# Nanobody edits against a bacterial cytoplasmic protein

Target, a bacterial cytoplasmic protein: MKPVPKYLLVAFQGEQMCFVHVLLNALDMHSRGLEVRIIMEGMATQLVTILGYDSHAFAALYNEVKAKGLVEGVCRACATRTGAVESTEAQGLAFLSDISGHPSLARYLQNGWTVLTF

Starting nanobody, numbered sequentially along the chain: DVQLVESGGGVVQPGGSLRLSCVASGYTSSLIYMGWYRQAPGKEREKVAHILLYRFIYYADSAKGRFTISRDESKNTVYLQMNSLRPEDTAAYYCRAVDIFTAETYWGQGTLVTVSS

The two are predicted to dock like this:
Amino acid sequence: MKPVPKYLLVAFQGEQMCFVHVLLNALDMHSRGLEVRIIMEGMATQLVTILGYDSHAFAALYNEVKAKGLVEGVCRACATRTGAVESTEAQGLAFLSDISGHPSLARYLQNGWTVLTF
Amino acid sequence: DVQLVESGGGVVQPGGSLRLSCVASGYTSSLIYMGWYRQAPGKEREKVAHILLYRFIYYADSAKGRFTISRDESKNTVYLQMNSLRPEDTAAYYCRAVDIFTAETYWGQGTLVTVSS
């Protein structure tokens, strides 16, 4: 039995079009039996708040990703700066703060994850 | 641009069935979401069902087990099969689509469903 490939998709950009591609790829990877997780960092943490509204054009896509448990976490330091802490908590999403309030990508690499940044 | 045209509404008795259709025309290849909403007199518009990426389906609790959404890409059409209809299903039913390229949301003009008790 061969190991299941593991992919970490890191969303940095606050542009909604960029983030949509992260969501599409996460769902595609998941549907193919790959292990995939998303980390939200930088300006992308604002999208937690913006896409939290069900009326938003991309909310259904985001909600599908969340329903499948694909959001690994949100950078605490970044969310604090962008004002996304309350939205992150309200959605039941985890904070990542391994290194001075930011997630450690090295921890994932050392655990066999392939890291893709967006 | 995308245009959505609903059809299939009407008057039925409780326990009856209706099949709603929504035909999309125009530039439809980037529509990643199609769904059905409804609005009863005096109430806010609510989601009934959606289909995302032709495969991820959602149903509101009021629709589960009675309604089935499906999408036919070759006909650019989304369907809502409504079975075991109840008087509380009486509403105007609206089709919604979302274009990934433009982030625009499109709505149809609606089709009326009346379930007489």

All structures and effects on binding are computed by structure prediction, not measured.

## V98L

With V98L in CDR3, predicted affinity falls below that of the starting design. The binder's Val98 lies against Ala57 and Phe58 in a target loop, whereas the leucine design cannot be placed reliably. Leucine is also hydrophobic, so its extra length or different branching may be the difficulty.

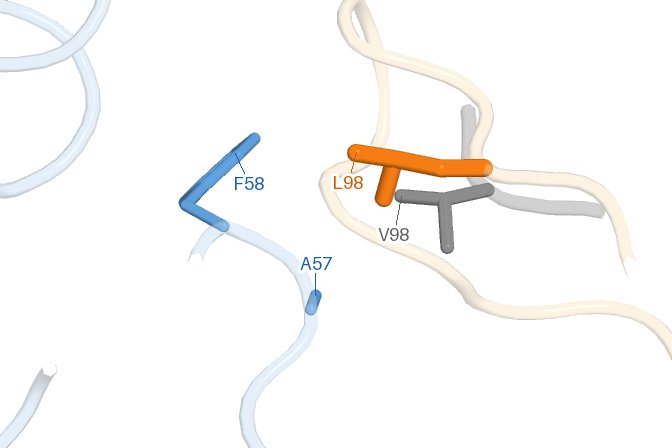
V98L beside target Ala57 and Phe58, with the old side chain gray, the new one orange and target residues blue. These views use one predicted model apiece and draw its polar contacts as dashes; the text goes by what most predictions agree on, which may be fewer bonds.

## F56L

Predicted affinity is lower with F56L in CDR2. The binder's Phe56 rests against the target's helical residues Leu27, Glu64 and Lys68, and the model finds no dependable binding mode with leucine. A flat ring probably covers this surface better than a smaller, branched side chain.

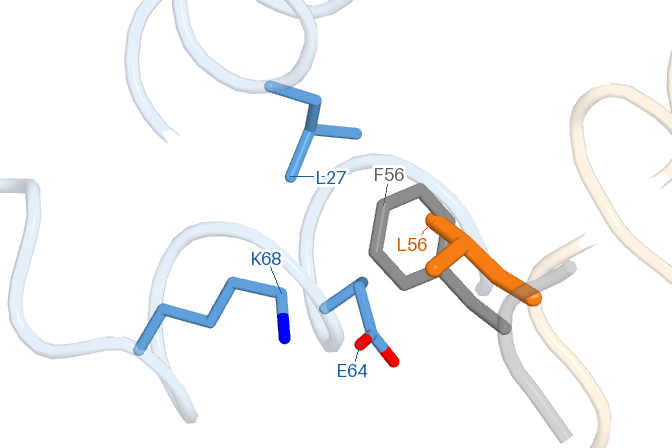
F56L with target Leu27, Glu64 and Lys68.

## D99S

D99S in CDR3 raises predicted affinity. Aspartate and serine both only graze target Phe58, but the binder's Ile32 in CDR1 now settles against that ring. The benefit may be indirect, with a small, uncharged residue letting the binder's loops sit closer. This becomes the working design.

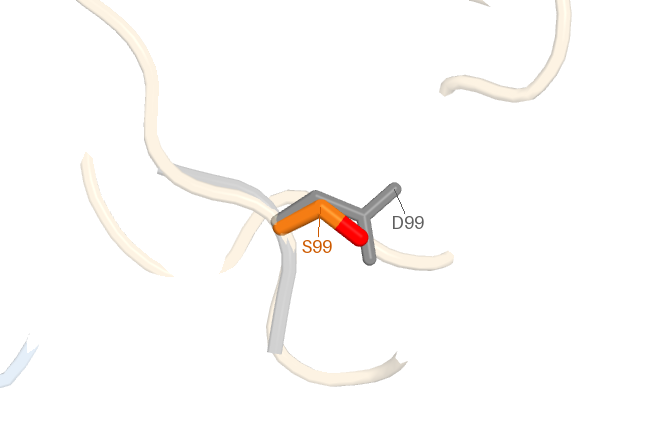
D99S, with no target residue close enough to be drawn.

## I32L and L53S

Combining I32L in CDR1 with L53S in CDR2 lowers predicted affinity sharply. In the working design, Ile32 meets target Phe58 and Leu53 meets target Leu24; the edited complex is too uncertain to interpret. One edit reshapes a hydrophobic side chain and the other makes one small and polar, so either could be responsible.

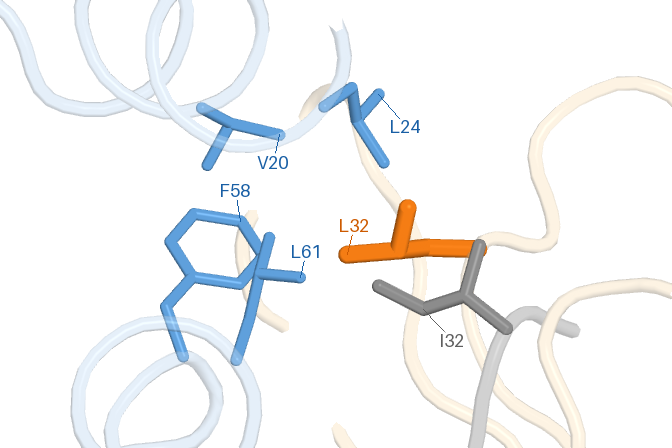
I32L with target Val20, Leu24, Phe58 and Leu61.

## F56D

Predicted affinity falls steeply with F56D. The binder loses the ring that covers target Leu27, Glu64 and Lys68, and its placement becomes unreliable. Aspartate could in principle pair with Lys68, but it offers little nonpolar surface and may be repelled by Glu64.

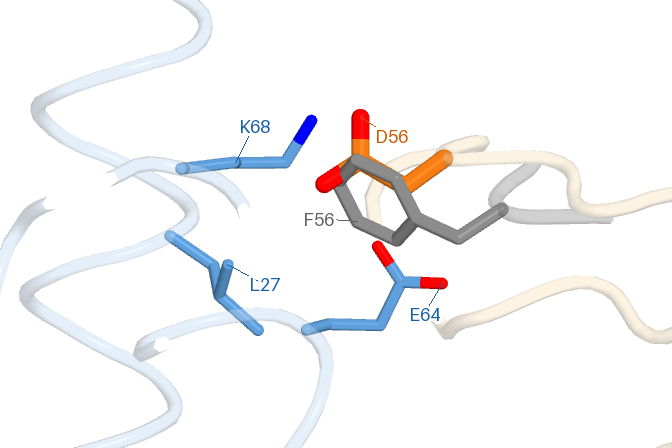
F56D with target Leu27, Glu64 and Lys68.

## S99T

S99T gives lower predicted affinity. The binder's Ser99 only brushes target Phe58, so direct contact does not explain why the threonine design lacks a well-defined position. Since serine also outperforms aspartate, the CDR3 loop may prefer a small, unbranched residue here.

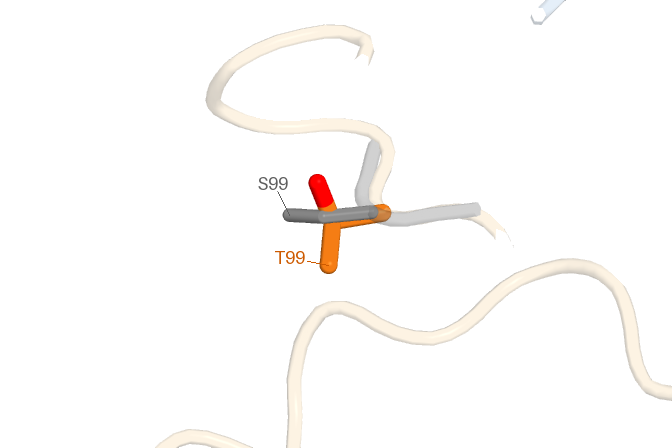
S99T, with no target residue near enough to show.

## F56Y

With F56Y, predicted affinity rises. Tyrosine keeps phenylalanine's contacts with target Leu27, Glu64 and Lys68. Its hydroxyl may suit the charged ends of the latter two, although no new hydrogen bond appears to support this. The working design now carries D99S and F56Y.

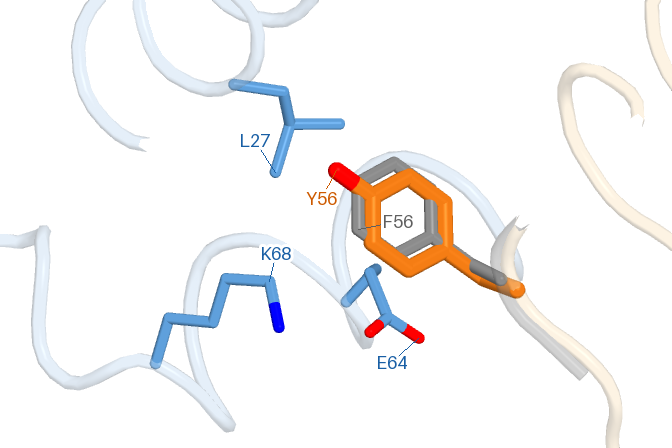
F56Y with target Leu27, Glu64 and Lys68.

## I32R and Y56I

The design with I32R and Y56I has much lower predicted affinity. Binder Ile32 normally contacts target Phe58, and binder Tyr56 covers target Leu27, Glu64 and Lys68, but no reliable arrangement emerges once both are replaced. Adding a charge at a hydrophobic contact and removing the ring are both plausible causes.

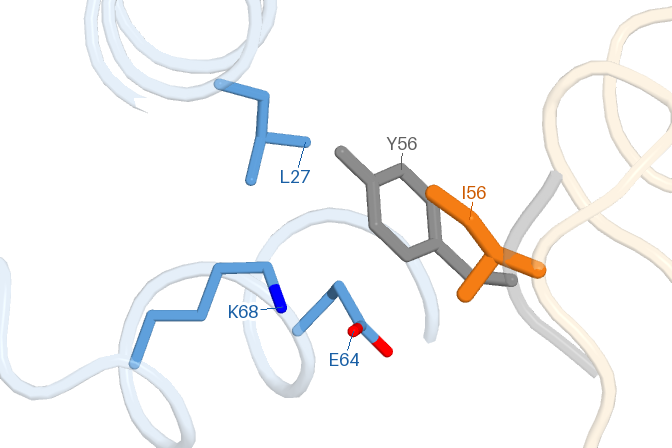
Y56I with target Leu27, Glu64 and Lys68, the variant laid onto the earlier design's pose.

## S30G and A103Q

Predicted affinity is higher when S30G in CDR1 accompanies A103Q in CDR3. Neither serine nor glycine at binder position 30 makes lasting contact. Binder Ala103 touches target Phe58, and the longer glutamine keeps that contact, reaches target Met17 and forms a hydrogen bond with target Gln16.

Elsewhere, binder Arg96 gains a hydrogen bond to the backbone of target His56, and binder Ile100 also meets Met17. The contacts suggest that glutamine contributes, but neither edit is tested alone. Both enter the working design.

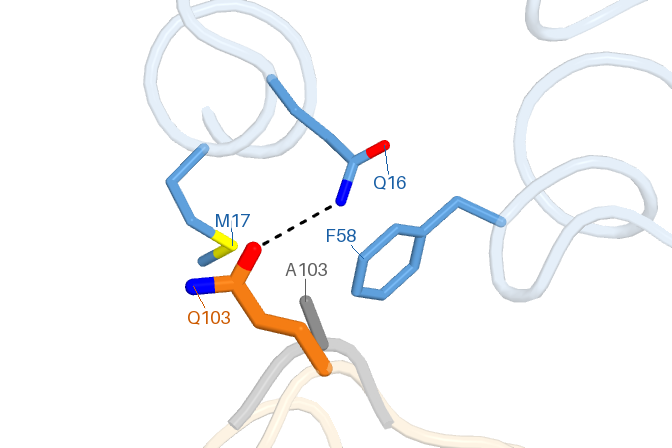
A103Q with target Gln16, Met17 and Phe58.

## I100L

I100L in CDR3 leaves predicted affinity essentially unchanged. Isoleucine contacts target Met17, Val20 and Phe58, while leucine trades Val20 for Leu24. This hydrophobic patch appears to accept either shape, and the working design keeps Ile100.

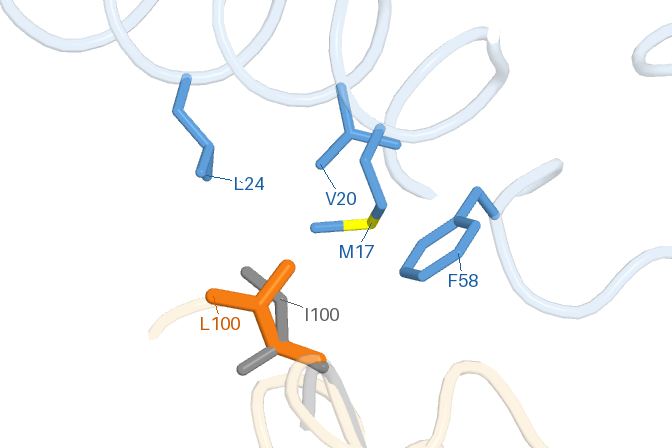
I100L with target Met17, Val20, Leu24 and Phe58.

## V98A

Predicted affinity falls with V98A. Alanine still touches target Ala57 but no longer reaches Phe58. Binder Thr105 gains contact with Ala57, while binder Gln103 loses its hydrogen bond to target Gln16. As leucine also fares worse, the site seems to need valine's particular size and shape.

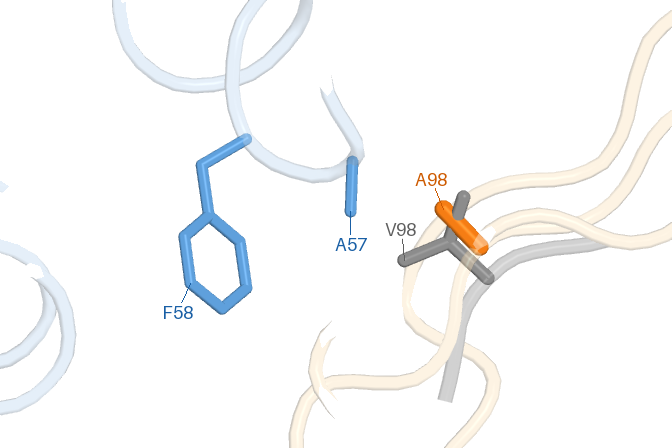
V98A with target Ala57 and Phe58.

## T105A

T105A in CDR3 makes little difference to predicted affinity. Threonine and alanine each make only glancing contact with target Ala57, suggesting that this position contributes little. The edit is not carried forward.

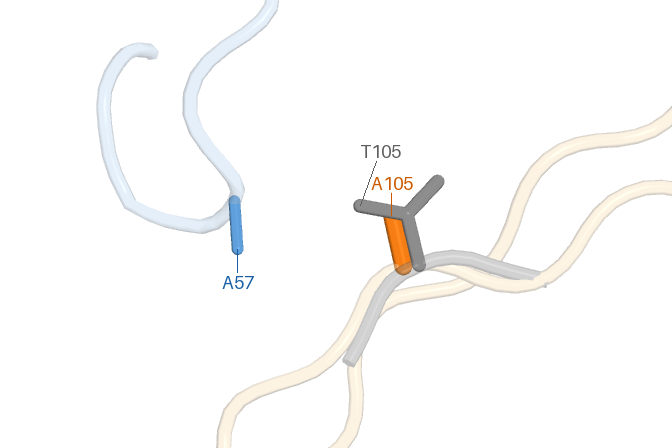
T105A with target Ala57.

## Y33Q

Y33Q in CDR1 brings a large fall in predicted affinity. The binder's Tyr33 lies against target Ala60, whereas glutamine only skims Ala57 and Ala60. Hydrogen bonds also disappear between binder Arg96 and the backbone of target Ser55 and His56, and between binder Gln103 and target Gln16. The rigid ring may therefore help seat CDR3 as well as supply its own contact.

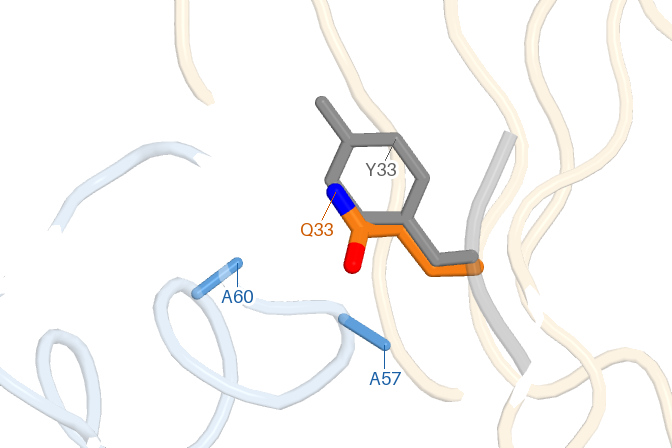
Y33Q with target Ala57 and Ala60.

## R55K and V98A

With R55K in CDR2 and V98A together, predicted affinity is lower. Binder Arg55 forms a hydrogen bond with target Ser31, which the shorter lysine hardly reaches. Alanine again loses target Phe58, and binder Thr105 again meets target Ala57. The bonds from binder Arg96 to target His56 and from binder Gln103 to target Gln16 are lost. Because V98A is unfavorable alone, the cost of R55K remains unclear.

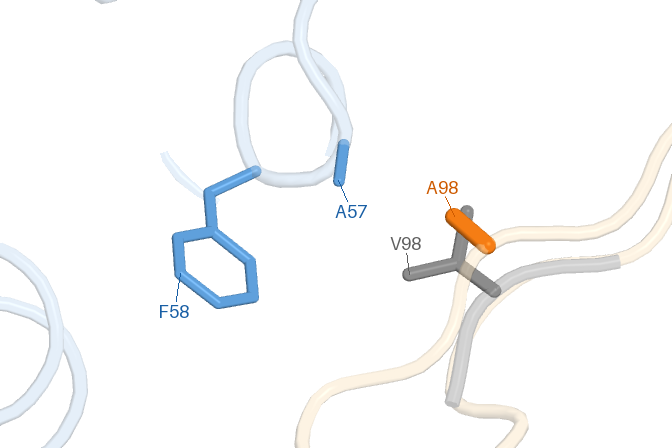
V98A with target Ala57 and Phe58.

## Y56L

Predicted affinity drops far below that of the working design with Y56L. Without the binder's ring across target Leu27, Glu64 and Lys68, the model cannot settle on a complex. This echoes F56L and suggests that hydrophobicity alone is insufficient here.

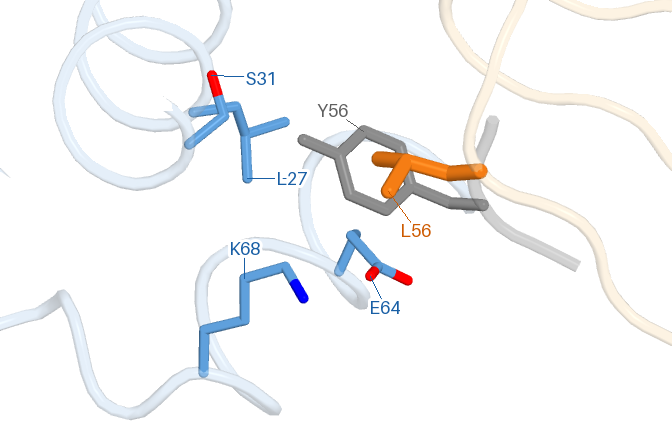
Y56L with target Leu27, Ser31, Glu64 and Lys68.

## L52G

L52G in CDR2 greatly lowers predicted affinity. The binder's Leu52 fits against target Leu61 and Glu64, and the glycine design has no trustworthy placement. Removing the side chain probably leaves a gap over the helix and may also loosen CDR2.

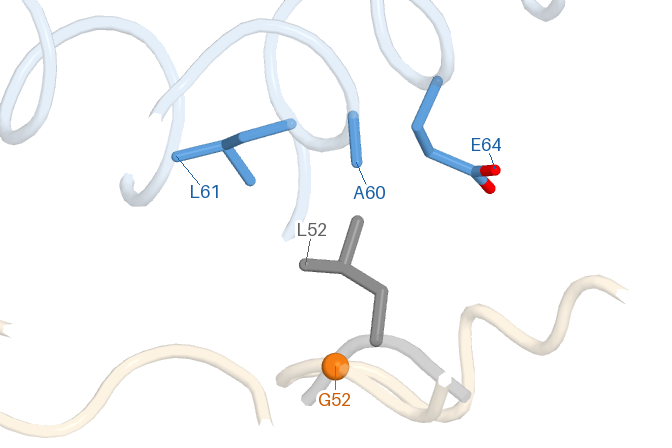
L52G with target Ala60, Leu61 and Glu64.

## V98Y

With V98Y, predicted affinity is far lower. Valine's fit against target Ala57 and Phe58 gives way to an uncertain complex. Tyrosine is probably too bulky, consistent with a tight site that alanine underfills and leucine fits poorly.

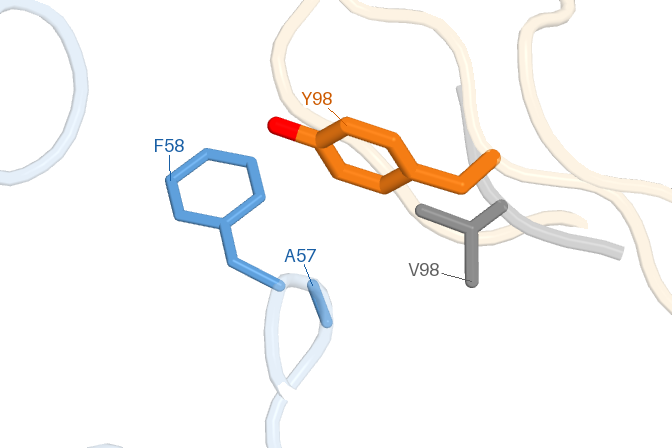
V98Y with target Ala57 and Phe58.

## S29F and E104K

Predicted affinity holds about level with S29F in CDR1 and E104K in CDR3. Neither binder position engages the target consistently before or after, which may explain why an added ring and a reversed charge are tolerated together. Neither edit is kept.

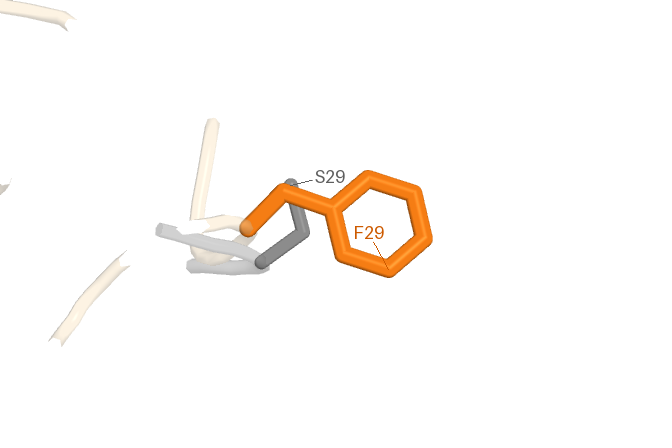
S29F, with no target residue within drawing range.

## Q103E

Q103E produces no clear change in predicted affinity. Like glutamine, glutamate forms a hydrogen bond with target Gln16 and lies against target Met17 and Phe58. Reach and hydrogen bonding appear to matter more than charge, and the working design retains Gln103.

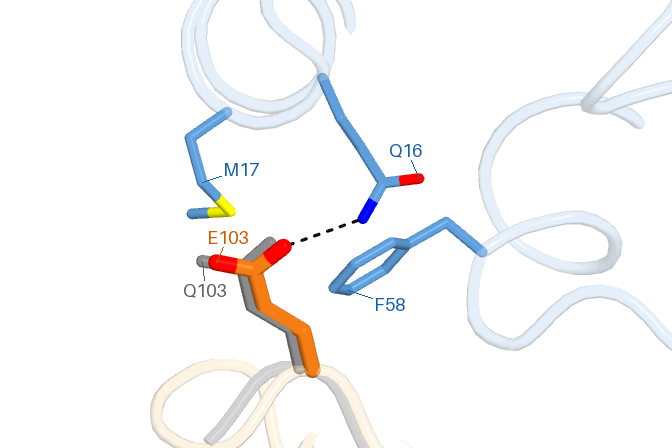
Q103E with target Gln16, Met17 and Phe58.

## The final design

The best design overall carries S30G, F56Y, D99S and A103Q. Its predicted affinity is far higher than that of the starting nanobody, and its interface is modelled with moderate confidence.

Final sequence: DVQLVESGGGVVQPGGSLRLSCVASGYTSGLIYMGWYRQAPGKEREKVAHILLYRYIYYADSAKGRFTISRDESKNTVYLQMNSLRPEDTAAYYCRAVSIFTQETYWGQGTLVTVSS

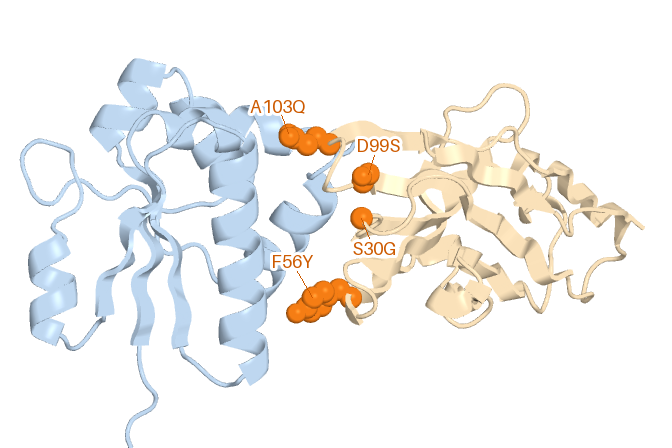
The final complex, with the target pale blue, the binder pale orange and side chains that differ from the start as orange spheres.

## What the target wants from a binder

On the target's helices, the predictions favor an aromatic residue at binder position 56, preferably tyrosine, across Leu27, Glu64 and Lys68. They also favor leucine at 52 against target Leu61 and Glu64, and tyrosine at 33 against target Ala60. Binder Leu53 meets target Leu24 and binder Arg55 bonds to target Ser31, although neither is tested alone.

Around target Phe58, the preferred binder residues are valine at 98, isoleucine or leucine at 100, and serine at 99, whose role seems indirect. Binder Ile32 adds hydrophobic contact but is only ever edited in combination. Glutamine or glutamate at 103 reaches target Gln16 and Met17, while binder Arg96 bonds to the backbone of target Ser55 and His56.

The predictions argue against losing the ring at binder position 33 or 56, stripping the side chain from 52, making 98 larger or smaller, and placing aspartate or threonine at 99. The edits tried at 29, 104 and 105, which have little or no target contact, leave predicted affinity about the same.